Student: How can an antibody grip a site that mixes charged helix residues, hydrophobic side chains and an exposed strand edge? The target is an EsaB/YukD family protein from Lachnospiraceae.

Target: MILVDIYIPSVDKNYDFQVNENISVDNLTMEISEMIGNETKSGKIRETEDFMLCSLDQNKVLKKYNTLKDCGIKNGSRLMLV

Starting antibody Fv: VH: QVQLQESGPGLVKPSETLSLTCTVSGGSIINDKYYWGWIRQPPGKGLEWIGSIRYSGRTYYNPSLKSRVTISVDTSKNQFSLKMNSMTAADTAVYYCARMRPPSIIKRLDDTDDYEHYWGQGTLVTVSS VL: QSALTQPPSVSGAPGQRVAISCTGSSANIGAGFGVHWYQQLPRTAPKLLIYGNDKRASGVPDRFSGSQSGTSASLVITGLQPEDEADYFCQSLDSTDRAEVFGTGTKVTVL

A model of the two together, with the target as the first chain:
């Protein structure tokens, strides 16, 4: 488990998550989208396939089918979900 | 204390529709942490998840059952319901309703470890002509 | 969707240690979904025992413990007691469709 900070512009909030570093980028975005949809009373506007996960530390879009570990994501990494 | 109770017919004819209702007492169905689920267990066999619903009406279904299952919620009655079309003998089982938090990959740091699951006692549904 | 695989039965004498395996795939346990464990006493509904791989539900004795590695999970009961005789089910989530997946179930017999 690693601790990551994820900024989500669509709700203008930062979240601190404990995540398994072996999670794929795709599965992480799915889980975050599920959490946001539940909090906003089914206000989900976009499908998870439309989201991109970016590393703010690396200034790049993370590859969808790589794990966070493969992408070099560590404790304290700063991410953004767009 | 939260309690869940299944209600509905115990006998359903083949090809007909099963309709069950779960009544929640001692707590509110309106909750942003919990899922309201239906699970079945054929006699002497294992557990099979049918589907779940959030108080908002958002539904989740077992893909093998999805074509004939509908789950709904009525927050004003503190109830959620299961309809399953085209029943066959293979659908004979004990049907449970439950309040649960499913397995997750992520945990928000500000989330409490509040995993108070409650299950109904179960109701046997027999499919027979 | 495939059920998670568990041994059909395990047994032990009072005071002994038993372990129950739960084998999944890269699509569920291996994707990082935490594993829940349930105890089902005869003719009763299941009860949550362990959540998130290794956390005990309220009121569960510390002789129950869980772990996860790779695509598998394990429930361990130490100091086996007669009241532990029950069916035990693991549960995970499928990453492709968020379907909840139960294990095949294990009967624990106390000799």

Tutor: Charges need partners, hydrophobic groups need cover, and a strand edge offers backbone hydrogen bonds. All structures and outcomes here are computed, with no binding measured. Numbering is sequential along each chain, and residues without a heavy-chain or light-chain label are the target's. The template is the best design so far.

Student: What does heavy-chain R58W+K107E do? The arginine forms a salt bridge with E34, and the lysine pairs backbone to backbone with Q18.

Tutor: Predicted affinity is far lower, and no reliable pose emerges. Trading positive charges for a ring and an acid probably suits this acidic site poorly.

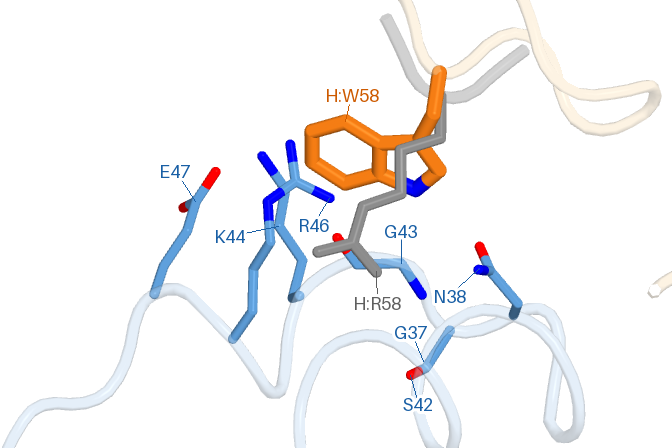
Heavy-chain R58W near target N38, S42 and G43, with the old side chain gray, the new orange and the target blue. Throughout, dashed lines are the polar contacts of just the one model drawn; the text follows the consensus of the predictions, so the two can differ.

Student: And light-chain S95D+R98A? The serine grazes N27 and M30, while the arginine bridges E31 and E34.

Tutor: It ranks lower. The pose shifts, both new residues scarcely reach the target, and heavy-chain Y35 loses its bond to E34. The missing salt bridges are a plausible cause.

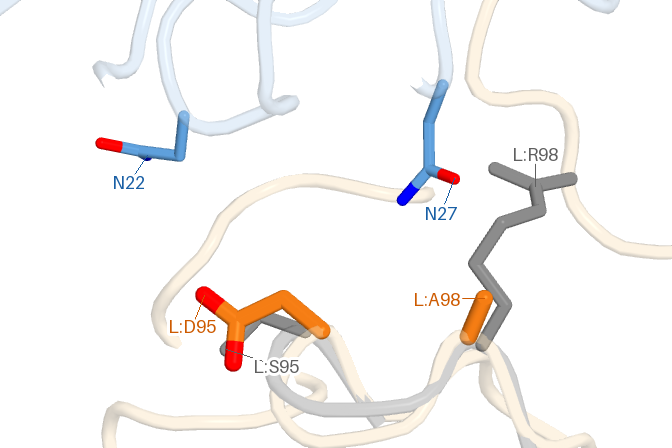
Light-chain S95D+R98A near target N22 and N27, with the old binder overlaid on the new pose.

Student: Light-chain L93V+S95T alters residues that only brush E31, N27 and M30. What happens?

Tutor: The predicted effect is negative. Neither replacement keeps a steady contact; perhaps branching near the backbone disturbs CDR-L3.

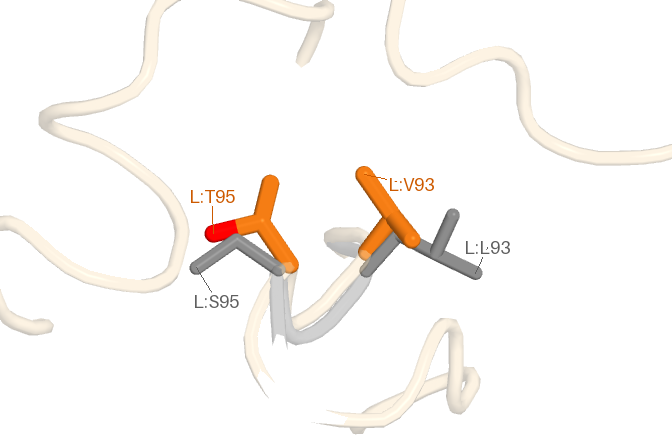
Light-chain L93V+S95T, with the old binder overlaid on the new pose and no target residue near enough to draw.

Student: Heavy-chain Y35 hydrogen-bonds to E34 and N38. What about Y35K?

Tutor: Predicted affinity is about the same, so the template stays. The lysine and heavy-chain R54 both gain salt bridges to E34, apparently offsetting the lost hydrogen bonds.

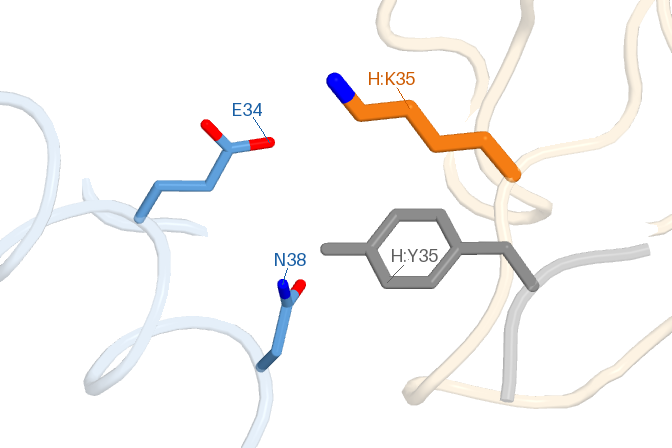
Heavy-chain Y35K beside target E34 and N38.

Student: How about heavy-chain S56H+K107Y? The serine has no steady contact, and the lysine has its backbone bond to Q18.

Tutor: The modelled interface improves, making this candidate the template. Histidine rests against S42 and G43, tyrosine keeps the backbone bond, and heavy-chain I106 reaches M35. Extra packing may explain it, though neither mutation is isolated.

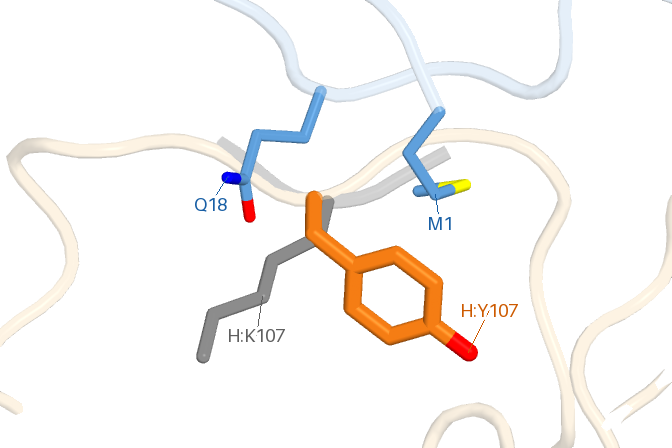
Heavy-chain K107Y beside target M1 and Q18.

Student: What of heavy-chain D110S + light-chain R98Q? The aspartate has no steady contact; the arginine bridges E31 and E34.

Tutor: It comes out far behind in the prediction. Serine makes no contact either, and glutamine merely grazes E31. A neutral amide cannot form salt bridges, which is the likeliest problem.

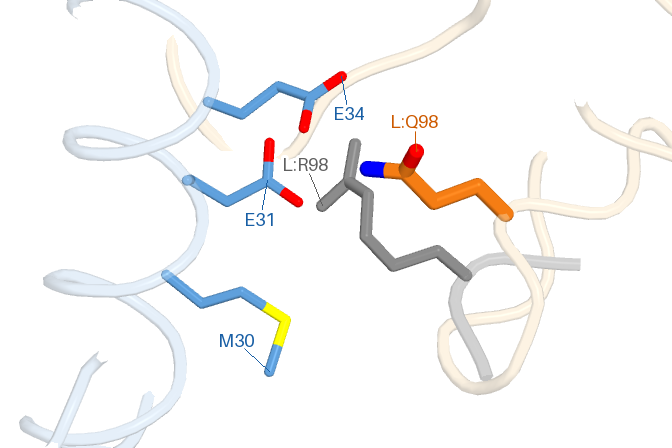
Light-chain R98Q near target M30, E31 and E34.

Student: Take heavy-chain D32E + light-chain A31Y. The aspartate lies against E39, and the alanine brushes I23 and N27.

Tutor: This candidate ranks lower. Tyrosine hydrogen-bonds to N27, but heavy-chain I105 loses that contact, and the glutamate hardly touches N38 or E39. The ring may only displace existing packing.

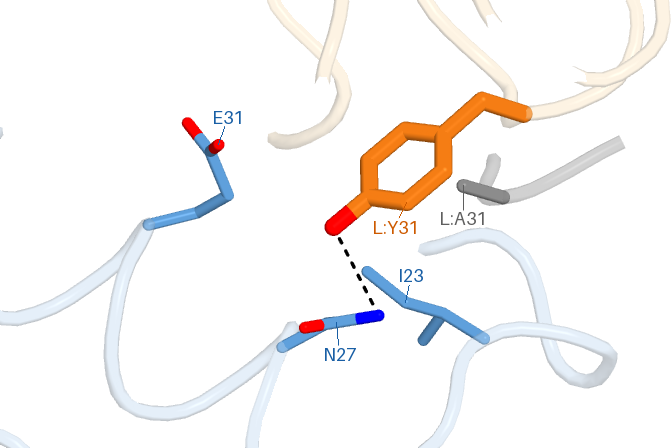
Light-chain A31Y near target I23, N27 and E31.

Student: And heavy-chain S104R+D110R in CDR-H3? The serine grazes E31, while the aspartate has no steady partner.

Tutor: Predicted affinity is lower. The first arginine still only grazes E31, and the second finds no partner. Positive charge seems to need precise placement.

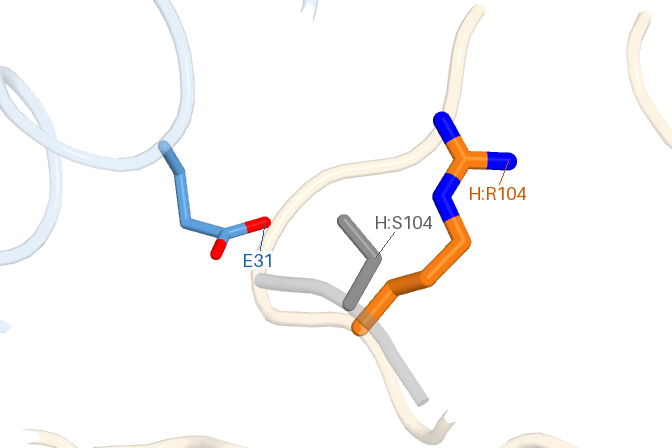
Heavy-chain S104R near target E31.

Student: What follows from heavy-chain H56Y + light-chain G32N? The histidine sits against S42 and G43, and the glycine just reaches I23.

Tutor: The modelled interface deteriorates. Tyrosine hydrogen-bonds to N38 and asparagine to the N22 backbone, while heavy-chain Y35 loses N38 and heavy-chain I105 loses N27. These exchanges don't clearly explain the result.

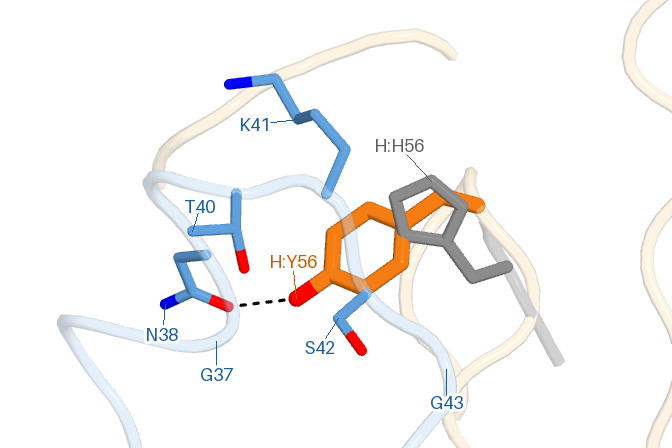
Heavy-chain H56Y near target N38, K41 and S42.

Student: Consider heavy-chain Y107K + light-chain F33Y. The tyrosine holds the backbone bond to Q18, and the phenylalanine lies against E31.

Tutor: The ranking is essentially unchanged, and the template stays. The backbone bond survives and the new hydroxyl bonds to E31, possibly balancing contacts lost with N27, M35 and N38.

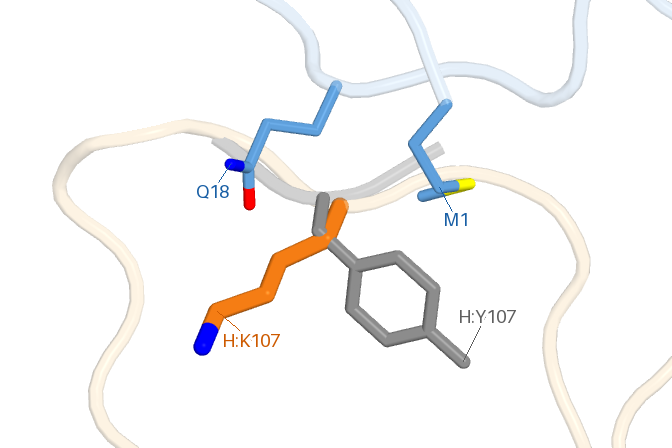
Heavy-chain Y107K beside target M1 and Q18.

Student: What about heavy-chain R58F + light-chain F33M? The arginine bridges E34 and touches I45; the phenylalanine covers E31.

Tutor: The predicted effect is negative. The new ring meets G43 and I45 but cannot pair with E34, and methionine makes no steady contact. Either loss could matter, even though heavy-chain R54 picks up E34.

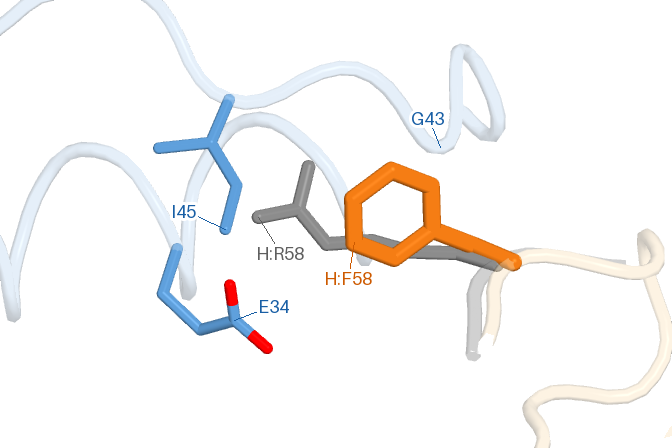
Heavy-chain R58F near target E34, G43 and I45.

Student: And heavy-chain Y107F + light-chain A31L? The tyrosine's backbone bonds to Q18, and the alanine skims I23 and N27.

Tutor: It comes out behind in the prediction. Phenylalanine keeps the bond and touches M1, while leucine takes over N27 from heavy-chain I105. As with tyrosine, bulk at light-chain 31 may crowd this spot.

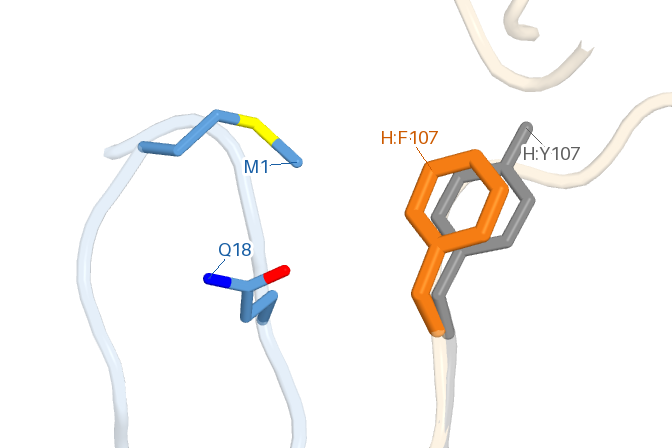
Heavy-chain Y107F beside target M1 and Q18.

Student: How does heavy-chain H56E fare alone, given the histidine's contact with S42 and G43?

Tutor: The predicted effect is neutral, so the template stays. Glutamate only brushes G37 and N38, while heavy-chain Y55 reaches K41 and heavy-chain R58 bonds to N38. The histidine's packing looks replaceable.

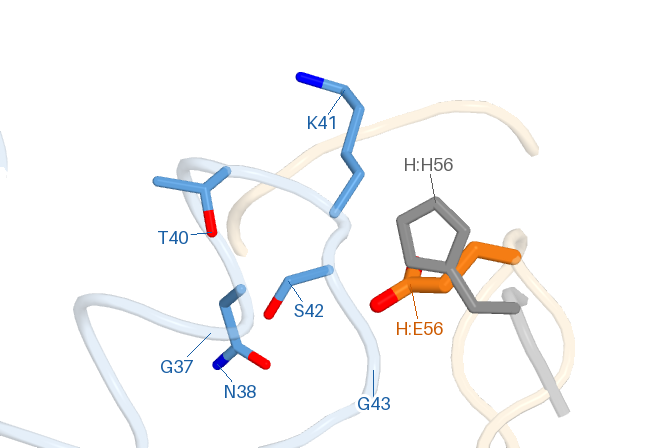
Heavy-chain H56E near target G37, N38, S42 and G43.

Student: What about heavy-chain Y55I + light-chain F33E? The tyrosine skims T40 and K41, and the phenylalanine rests on E31.

Tutor: It ranks far lower, with no trustworthy pose. Placing a carboxylate beside E31 probably causes repulsion, although the isoleucine may contribute.

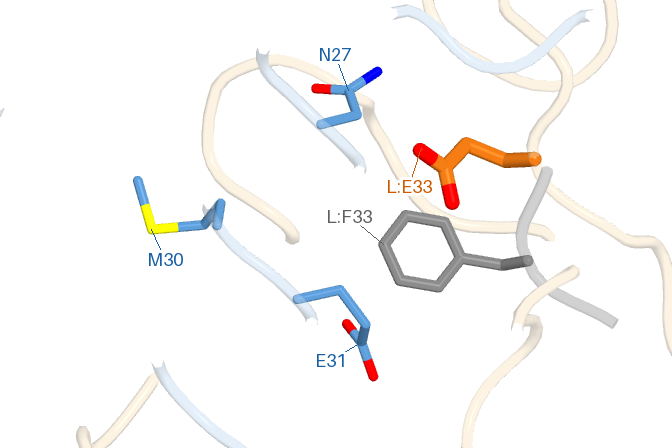
Light-chain F33E near target N27, M30 and E31.

Student: Heavy-chain I105 contacts I23, N27 and E31. What does I105A do?

Tutor: Predicted affinity is higher, and this becomes the template. Alanine keeps only the packing against I23. Lost contacts don't explain a gain, but a smaller side chain may let the loop settle against the polar helix.

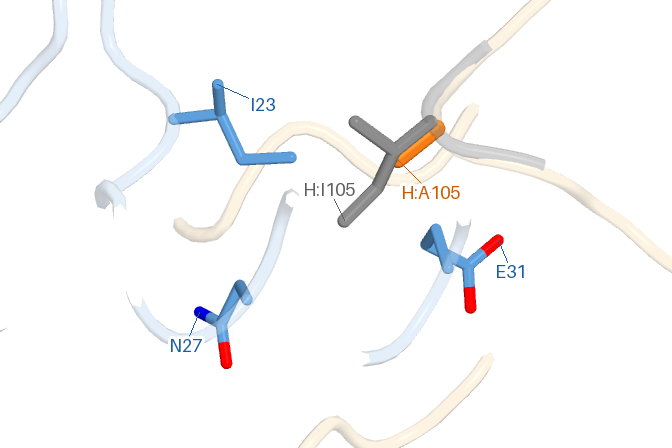
Heavy-chain I105A near target I23, N27 and E31.

Student: And heavy-chain Y35K + light-chain G32H? The tyrosine bonds to E34 and N38, and the glycine now grazes N20.

Tutor: It comes out ahead in the prediction and is carried forward. Histidine lies against N20 and N22, while the lysine and heavy-chain R54 bridge E34 and heavy-chain R58 lets go. Heavy-chain Y35K alone was neutral, which points toward the histidine's packing, but that was on a different template.

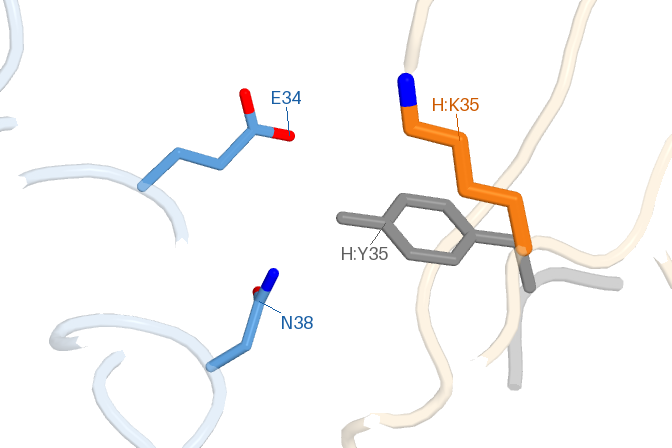
Heavy-chain Y35K beside target E34 and N38.

Student: Which design is best overall?

Tutor: That one, whose predicted affinity is far higher than the starting antibody's, with a confidently modelled interface. It carries heavy-chain Y35K+S56H+I105A+K107Y and light-chain G32H.

Final design: VH: QVQLQESGPGLVKPSETLSLTCTVSGGSIINDKYKWGWIRQPPGKGLEWIGSIRYHGRTYYNPSLKSRVTISVDTSKNQFSLKMNSMTAADTAVYYCARMRPPSAIYRLDDTDDYEHYWGQGTLVTVSS VL: QSALTQPPSVSGAPGQRVAISCTGSSANIGAHFGVHWYQQLPRTAPKLLIYGNDKRASGVPDRFSGSQSGTSASLVITGLQPEDEADYFCQSLDSTDRAEVFGTGTKVTVL

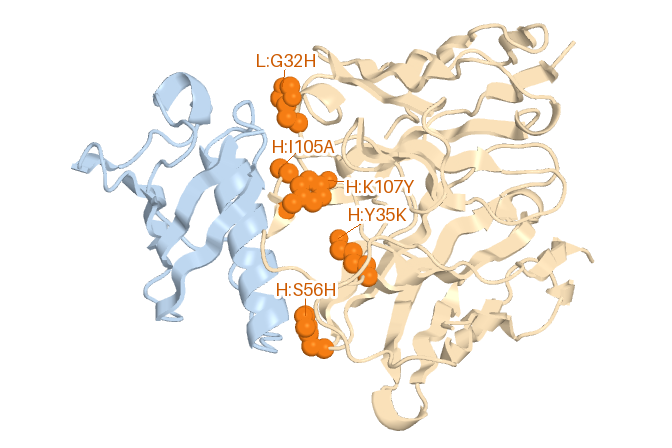
The final complex, with the target pale blue, the binder pale orange and the mutated side chains as orange spheres.

Student: So what does this target want from a binder?

Tutor: The predictions favor positive side chains placed directly against the helix acids: heavy-chain K35 and R54 and light-chain R98 at E34, and heavy-chain R108 at E39. Heavy-chain Y60 adds a hydrogen bond to E34.

In CDR-H3, heavy-chain I106 covers F17, V19 and I32, while heavy-chain 107 and 109 pair with the strand backbone at Q18 and D16. These contacts persist, though the hydrophobic residues at heavy-chain 106 and 109 were never varied. The predictions also favor a small residue at heavy-chain 105, an aromatic ring at light-chain 33 over E31, and possibly histidine at light-chain 32.

With the caution that these mutations came in pairs, they argue against replacing the arginines at light-chain 98 or heavy-chain 58, putting an acid beside E31, enlarging light-chain 31, or adding positive charge that has no partner.